Student: The target is an ADP-ribose pyrophosphatase from Bacilli: MANYIREIRSKVGHMPIFLNAVAGAVVNEQGQLLLQKRTDAGNWSLPGGMMEYGETFVETLQREMKEDAGLLVEPVKALHTFDQGFTTYPNGDQAQIICRFYLVKPVGGSLAEADPKETLALQYFDFDQLPPLFNQQSRDMISFVQAYLQAH

The starting design is a 91-residue minibinder: MTKEEELKKLKKEFVENSQFRTKNYKEQLEGVFKDPEFSEEQKKEIKESAIKQLFYQLDWFREMLEKYKNVKGFEEILEALDYFYKRVKSI

Predicted structure:
């Protein structure tokens, strides 16, 4: 099924639905965080996206990291699951997004392989020089990965 | 890179991103306001939510700018920031 969200919206319209998502933190040897500049928002964000029907969280993670960042990844640690992602989109769609946030390790691929339909740019940033991200959940993600790195 | 060079790059990206995101949200809201399936109360709530989402990023950028307070170009980027606050308020 190529797009579960489009299918469910065609049947239920704008009513609130649950969606499952992942996001992945890639930290390089210099301690810098990989961010993606998305085509749909124009802002920097952590790579990630929505689960398709039939996937596990890890399968979603690996698919989205390849699409968004061009990277083949393995999960290192599930850092947090966010379950209060209440979103009203500007088109009127409503969702409660359950997002599982992973620290990941690249094991192949390259940033040049990112799908240009998803990604305008990819860049590693120092944690003290991050560009604005789009919401509080993204700030919390930064805090979770920083806490993990400081402890390990 | 100097702090002045960092701020110039940040301003350019901020302006481009804010123009893109505000335009995208405004276009989607126009679709909502033309759709008879939405009640007037729903249109108001969707618009208020979109405005809050746009303000959140402007607020984060304002917060990030604190470390550039004494850098040349700081006033110009504050003017750009205030411009976008006004644009978002006028949606």
């Amino acid at each position: 099924m190529a797009n579960y969200i489009r299918e469910i919206r065609s049947k239920v319209g704008h009513m609130p639905i649950f969606l499952n998502a992942v996001a992945g933190a890639v930290v390089n040897e210099q301690g810098q965080l990989l961010l993606q500049k998305r085509t749909d928002a124009g802002n920097w964000s952590l790579p990630g996206g929505m689960m398709e029907y039939g996937e596990t969280f890890v399968e979603t993670l690996q698919r989205e990291m390849k699409e968004d960042a061009g990277l083949l990844v393995e999960p290192v640690k599930a850092l947090h699951t966010f379950d209060q992602g209440f979103t009203t989109y500007p088109n009127g769609d409503q969702a409660q997004i359950i997002c599982r946030f992973y620290l990941v390790k690249p094991v192949g691929g390259s940033l040049a392989e990112a799908d240009p339909k998803e990604t305008l740019a990819l860049q590693y940033f120092d944690f003290d020089q991050l560009p604005p991200l789009f919401n509080q959940q993204s700030r919390d993600m930064i805090s979770f990965v920083q806490a993990y790195l400081q402890a390990h | 890179m100097t702090k002045e060079e960092e701020l110039k790059k940040l301003k350019k990206e901020f302006v481009e991103n804010s123009q893109f995101r505000t335009k995208n949200y405004k276009e989607q809201l126009e679709g909502v306001f033309k759709d008879p399936e939405f009640s007037e109360e729903q249109k108001k709530e969707i618009k208020e939510s979109a405005i809050k989402q746009l303000f959140y990023q402007l607020d984060w950028f304002r917060e990030m700018l604190e470390k550039y307070k004494n850098v040349k170009g700081f006033e110009e980027i504050l003017e750009a920031l205030d411009y976008f606050y006004k644009r978002v308020k006028s949606i």

Where do they meet?

Tutor: Two binder helices lie across three mostly looped stretches of the target: Lys37 to Trp44, Thr88 to Gly92, and Asp128 to Arg139. All structures and binding changes here are computed, not measured. Each mutant makes replacements in the best binder so far, the baseline.

Student: Briefly, what do p.Leu29Met, p.Phe38Ile, p.Gln57Glu and p.Lys67Glu do to binding?

Tutor: They are predicted to impair it severely, leaving no reliable pose. In the baseline, Phe38 rests against target His14 and Gly92, Gln57 hydrogen-bonds to target Asn43, and Lys67 to the backbone of target Asp128. Glutamate cannot donate such bonds, which may matter, but no replacement can be singled out.

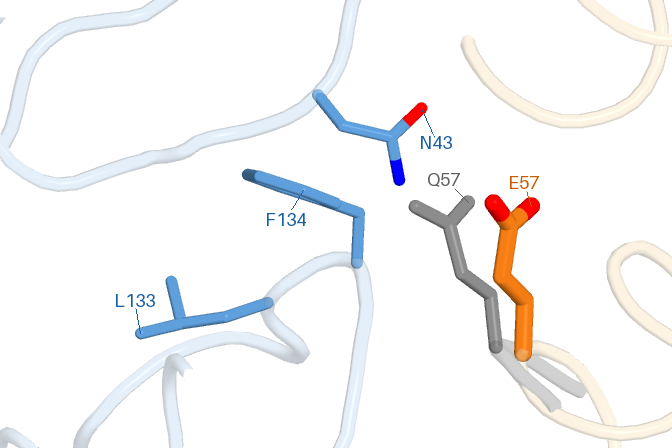
The p.Gln57Glu replacement overlaid on the baseline pose, with the old side chain gray, the new one orange, and target Asn43, Leu133 and Phe134 blue. Throughout, dashed lines are the polar contacts of just the one model drawn; only those that persist from model to model count as bonds in the text.

Student: Do p.Phe61Gln, p.Met64Val, p.Leu65Ala and p.Lys67Arg make it bind better?

Tutor: Yes, predicted binding goes up, and this becomes the baseline. All four lie in helix 2. Val64 nestles against target Pro132, where methionine only grazed the preceding residues. Arg67 lies along target Gln129 and bonds to the backbone of Leu130 instead of Asp128. Gln61 keeps phenylalanine's contact with target Pro132, and position 65 stays off the interface. A closer fit to this loop may explain the group's gain.

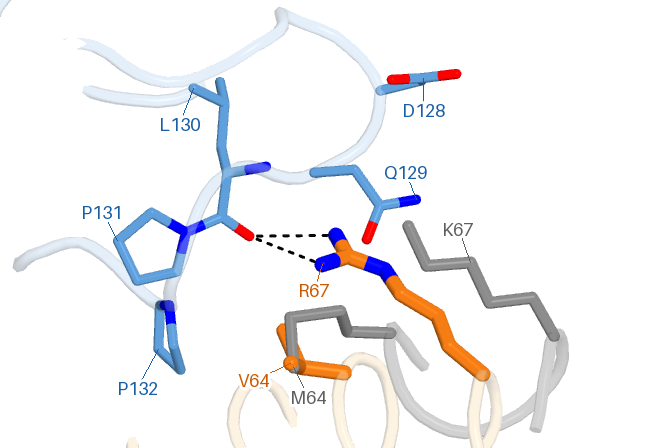
The p.Lys67Arg and p.Met64Val replacements beside target Asp128 to Pro132.

Student: What are p.Glu13Asp, p.Arg21Asn, p.Tyr56Asp and p.Glu63Arg likely to do?

Tutor: Diminish predicted binding greatly, with no credible complex. Binder Glu13 and Arg21 only skim the target, but Tyr56 hydrogen-bonds to target Gln136 and Arg139, and Glu63 forms a salt bridge with that arginine. Removing the ring and reversing the charge are plausible causes.

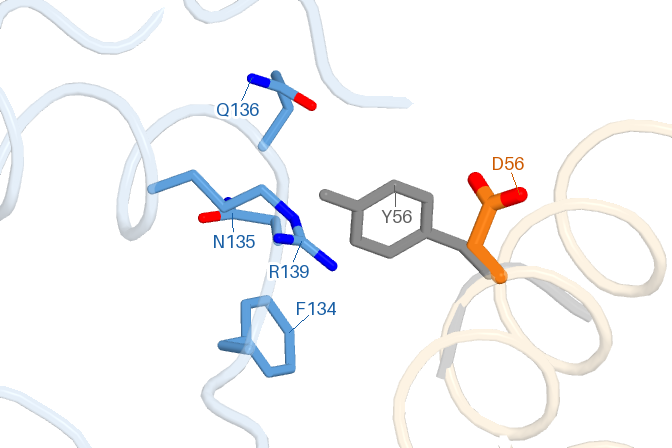
The p.Tyr56Asp replacement overlaid on the baseline pose, near target Phe134, Asn135, Gln136 and Arg139.

Student: If we introduce p.Glu13Ala and p.Val32Thr, should we expect improvement?

Tutor: No, expect a steep decline. In helix 1, Ala13 gives up faint contacts with target Lys37 and Trp44, while Thr32 trades packing against target Asn91 for a bond to the Pro90 backbone. Binder Leu29 gains contact with that proline, and Tyr56 loses its bond to target Arg139. These modest shifts don't readily explain so large a drop.

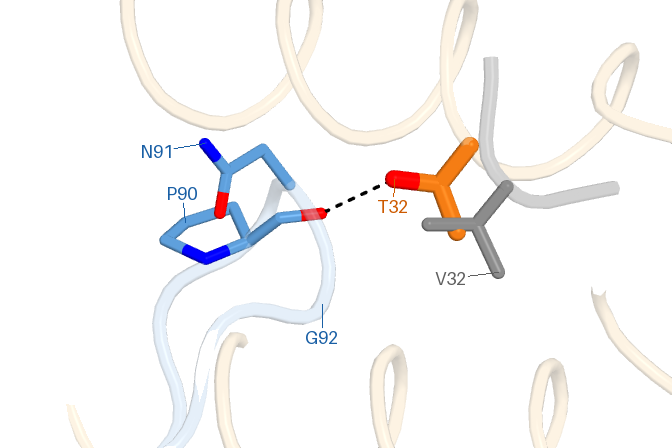
The p.Val32Thr replacement beside target Pro90, Asn91 and Gly92.

Student: Would the mutant with p.Phe14Arg, p.Phe20Met, p.Ala50Val and p.Arg67Lys bind less well than the baseline?

Tutor: Yes, far less well in the prediction, and its placement is uncertain. In the baseline, Phe14 covers target Pro132, and Phe20 lies over target Asp40 and Ala41. Losing both rings may loosen helix 1, though the other replacements could contribute.

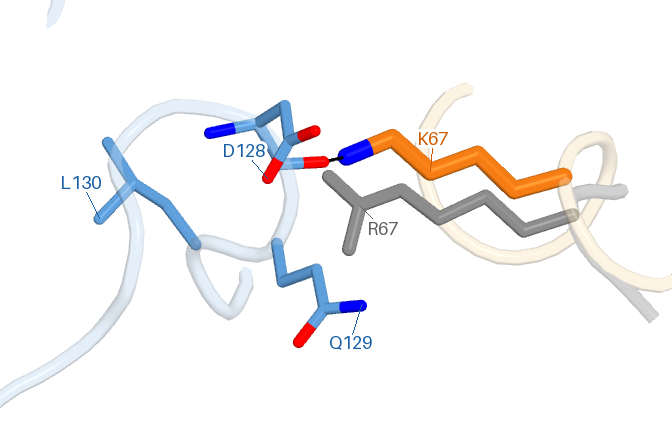
The p.Arg67Lys replacement near target Asp128, Gln129 and Leu130.

Student: Briefly, p.Gln57Arg and binding?

Tutor: It is predicted to impair it badly. Baseline Gln57 brushes target Asn43 and Pro132 to Phe134, and with arginine no dependable pose emerges. Binder Arg21 also reaches toward target Asn43 and Phe134, so two long, positive side chains may be competing for one space.

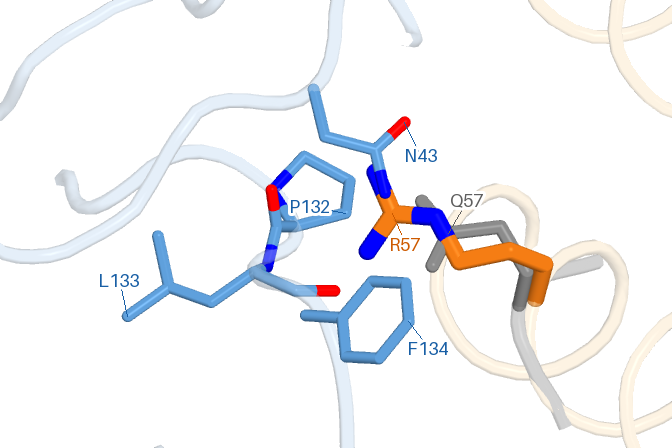
The p.Gln57Arg replacement overlaid on the baseline pose, near target Asn43 and Pro132 to Phe134.

Student: Does p.Arg21Val together with p.Gln57Arg make it bind better?

Tutor: Yes, predicted binding rises, and both enter the baseline. Arg57 hydrogen-bonds to target Asn43 and leans on Phe134, which binder Tyr56 and Trp60 now contact too. Val21 merely grazes target Ala41, yet it is the only difference from the previous mutant. Removing Arg21 probably relieves crowding or repulsion, so a replacement's value depends on its neighbors.

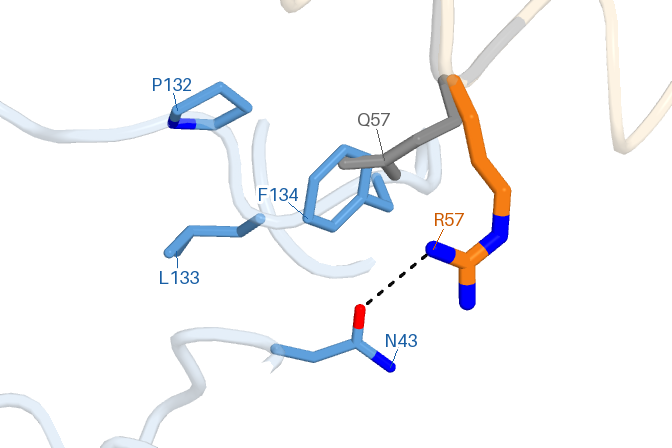
The p.Gln57Arg replacement among target Asn43, Pro132, Leu133 and Phe134.

Student: What is p.Arg67Lys alone likely to do?

Tutor: Likely nothing much, by the prediction, so the baseline keeps arginine. Lysine leaves target Gln129 and Leu130 and bonds to the Asp128 backbone. Either long, positive donor seems to suit this loop.

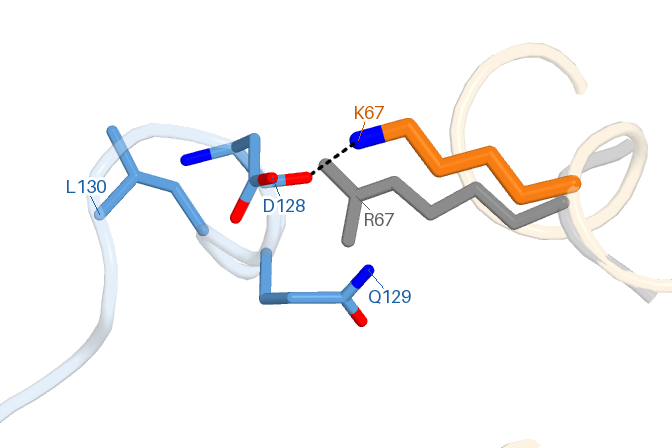
The p.Arg67Lys replacement beside target Asp128 to Leu130.

Student: If we introduce p.Tyr25Glu and p.Val64Ile, should the binder improve?

Tutor: No, expect a large decline, with no trustworthy pose. Binder Tyr25 sits against target Pro90, and Val64 against target Pro132. Aromatic rings pair well with proline, so glutamate may be a poor substitute, while isoleucine may crowd its site. Their effects aren't separated.

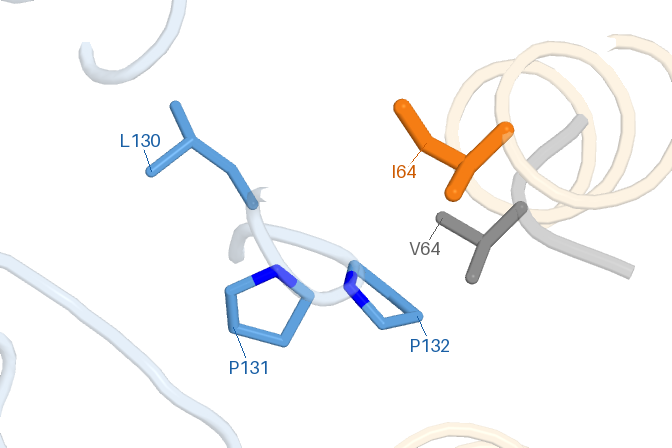
The p.Val64Ile replacement near target Leu130, Pro131 and Pro132.

Student: Would the mutant with p.Glu13Asp, p.Asn17Gln, p.Ala50Leu and p.Tyr56Asp bind less well?

Tutor: Yes, less well, as modelled. Asp13 keeps the salt bridge to target Lys37, Gln17 bonds to target Gly42 instead of Ala41 and Asn43, and Leu50 adds packing against target Thr88 and Pro90. Asp56, however, loses tyrosine's whole hold on target Phe134 to Gln136 and Arg139, which seems the likeliest cost.

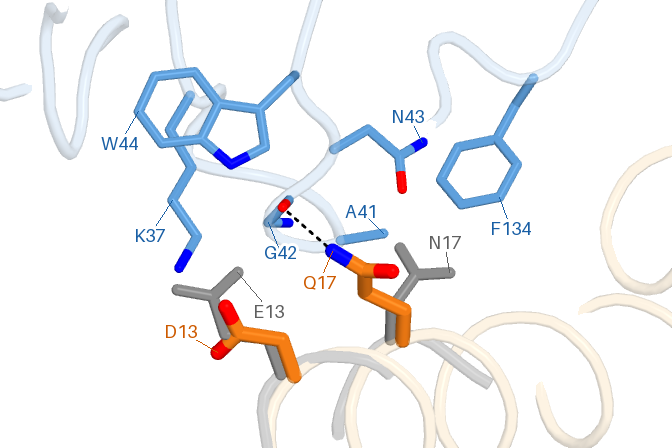
The p.Asn17Gln and p.Glu13Asp replacements near target Lys37, Ala41 to Trp44, and Phe134.

Student: Briefly, how does p.Arg57Gly affect binding?

Tutor: It impairs predicted binding. Without a side chain, position 57 loses target Asn43 and Phe134, and binder Asn17 also loses its bond to the backbone of target Ala41. This suggests that arginine itself contributes.

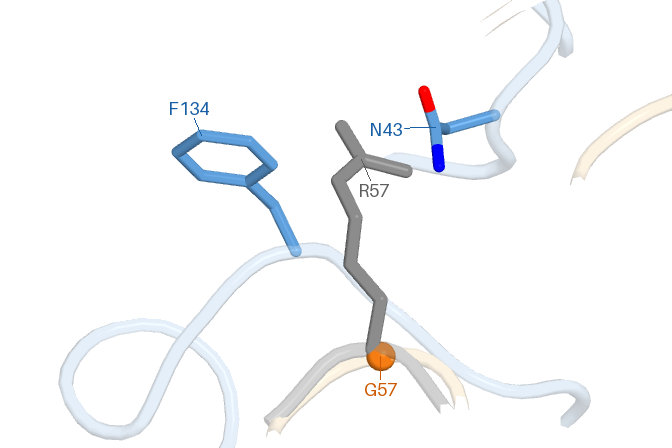
The p.Arg57Gly replacement beside target Asn43 and Phe134.

Student: Do p.Val32Ile and p.Gln53Leu make it bind better?

Tutor: No, it is predicted to bind far worse and cannot be placed with confidence. Baseline Val32 touches target Asn91, and Gln53, in helix 2, hydrogen-bonds to the backbone of target Thr88. Leucine's side chain cannot make that bond, a possible cause alongside isoleucine's extra bulk.

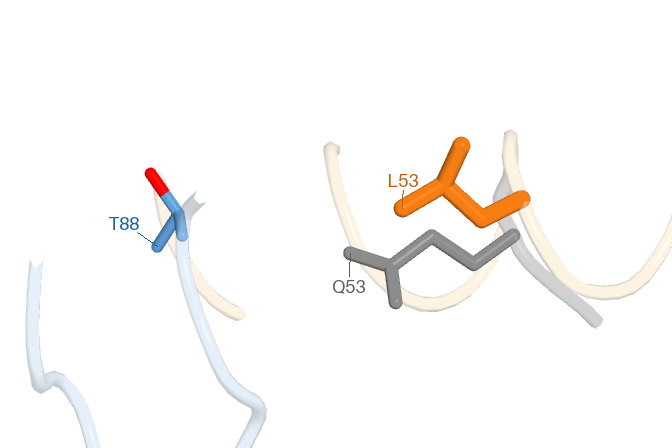
The p.Gln53Leu replacement overlaid on the baseline pose, beside target Thr88.

Student: What is p.Gln53His likely to do?

Tutor: Diminish computed binding sharply. Histidine abandons target Thr88 to pack against Phe134 and bond to its backbone. Binder Tyr56 and Arg57 both lose that phenylalanine, and Tyr56 loses its bond to target Gln136. The new contact apparently displaces more useful ones.

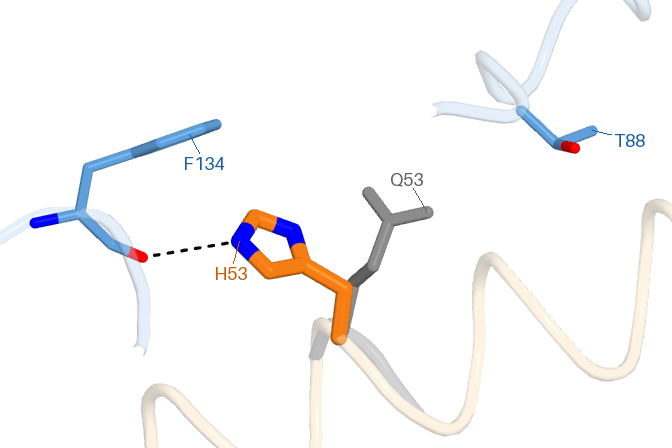
The p.Gln53His replacement with target Thr88 and Phe134.

Student: If we introduce p.Ile46Thr and p.Arg57Lys, should we expect improvement?

Tutor: No, expect a decline. Thr46, in helix 2, keeps target Pro90 but exchanges Gly92 for Thr88. Lys57 still bonds to target Asn43, yet it, Tyr56 and Trp60 all lose contact with target Phe134. New hydrogen bonds elsewhere don't compensate. Arginine's flat end may offer packing that lysine cannot, though Thr46 may share the blame.

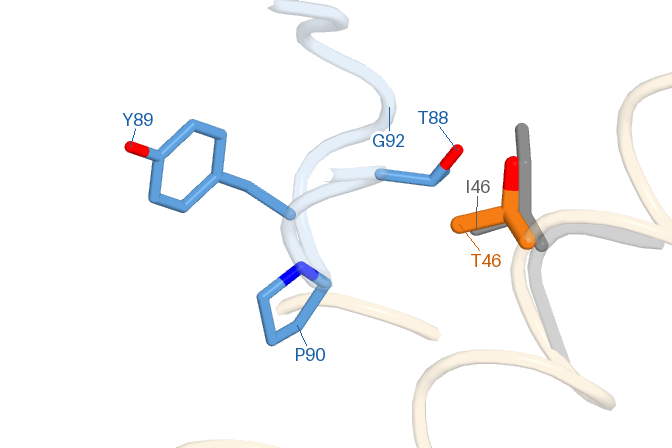
The p.Ile46Thr replacement beside target Thr88, Tyr89, Pro90 and Gly92.

Student: Would the mutant with p.Asn17Trp, p.Ile46His, p.Gln61Val and p.Arg67Asp bind less well?

Tutor: Yes, much less well in the prediction, which finds no convincing pose. Baseline Asn17 bonds to target Ala41 and Asn43, where tryptophan may not fit, and aspartate cannot donate Arg67's bond to target Leu130. Packing by Ile46 against target Pro90 and by Gln61 against target Pro132 is also at risk, so the cause stays open.

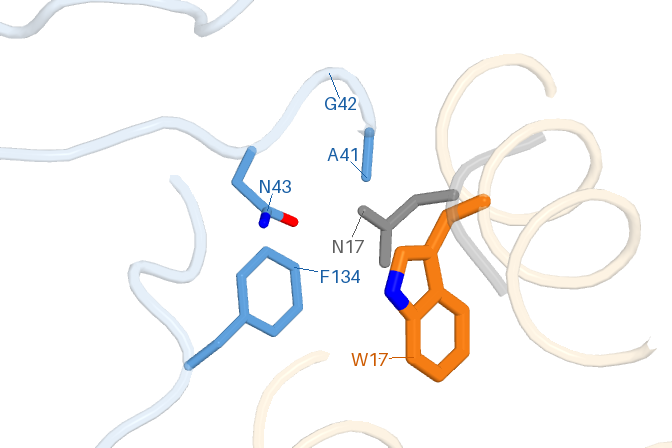
The p.Asn17Trp replacement overlaid on the baseline pose, near target Ala41 to Asn43 and Phe134.

Student: Briefly, what about p.Tyr25Val with p.Trp60Tyr?

Tutor: They impair predicted binding heavily, and the pose is unresolved. Baseline Trp60 spreads over target Pro132 to Asn135, Ser138 and Arg139, and tyrosine may fit there differently. Both mutants that remove Tyr25's ring from target Pro90 fare badly, although neither isolates that loss.

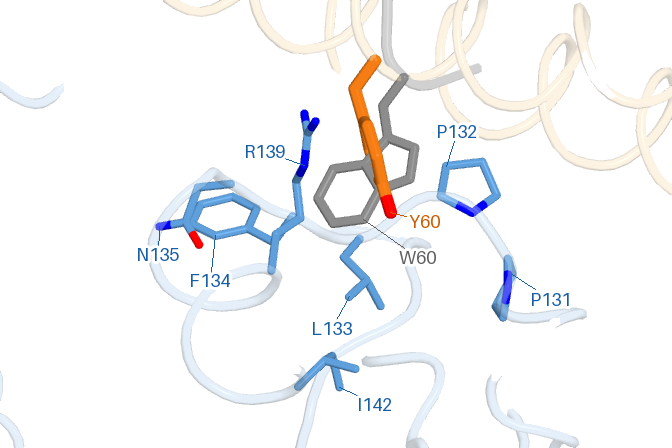
The p.Trp60Tyr replacement near target Pro131 to Asn135, Arg139 and Ile142.

Student: Does p.Trp60Ser make it bind better?

Tutor: Yes, predicted binding goes up, giving a new baseline. Serine covers less surface but still touches target Pro132 and Leu133, and adds a hydrogen bond to the Leu133 backbone. Binder Tyr56 gains a bond to the backbone of target Asn135, and Arg57's backbone bonds to target Asn43, although binder Asn17 and Phe20 lose some contacts. A small polar residue may let helix 2 settle better against the loop.

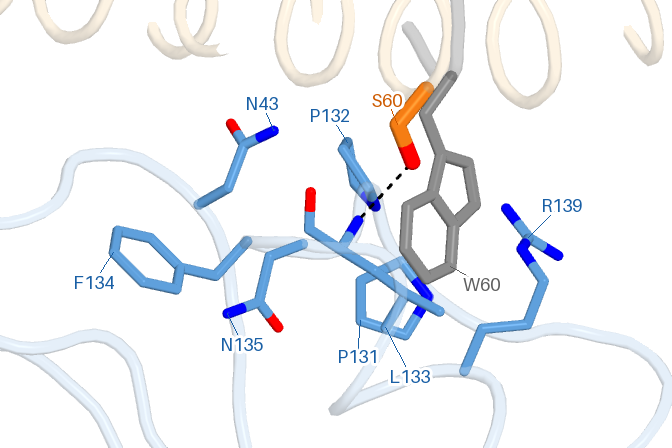
The p.Trp60Ser replacement near target Asn43, Pro131 to Asn135, and Arg139.

Student: Which design is best overall?

Tutor: That one, which is predicted to bind far better than the start. It carries p.Arg21Val, p.Gln57Arg, p.Trp60Ser, p.Phe61Gln, p.Met64Val, p.Leu65Ala and p.Lys67Arg: MTKEEELKKLKKEFVENSQFVTKNYKEQLEGVFKDPEFSEEQKKEIKESAIKQLFYRLDSQREVAERYKNVKGFEEILEALDYFYKRVKSI

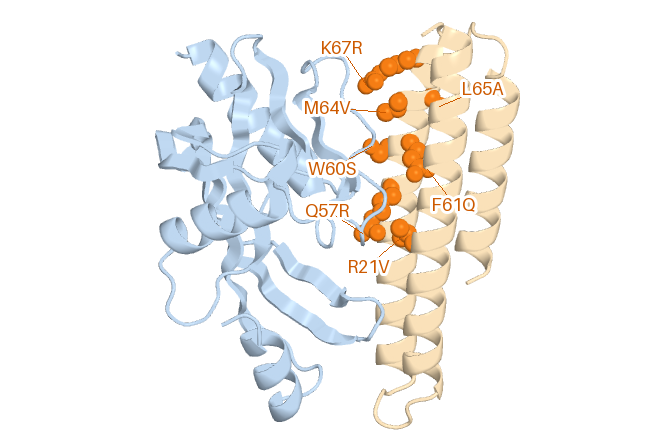
The final complex, with the target pale blue, the binder pale orange, and side chains that differ from the start as orange spheres.

Student: So what does this target want from a binder?

Tutor: The predictions favor hydrogen bonds to its exposed backbone, combined with packing around its Pro90, Pro132 and Phe134. The clearest binder preferences are glutamine at 53 for target Thr88, a small hydroxyl side chain at 60 for target Leu133, and arginine at 57 for target Asn43 and Phe134, with valine replacing arginine at 21. Either arginine or lysine serves at 67.

Less certainly, because they change only in groups, the predictions favor aromatic rings at binder positions 14, 20, 25, 38 and 56, compact hydrophobic side chains at 32, 46 and 64, amides at 17 and 61, and an acid at 63 facing target Arg139. They argue against arginines at both 21 and 57, glycine at 57, histidine at 53, and combinations that strip the rings from positions 25 or 56.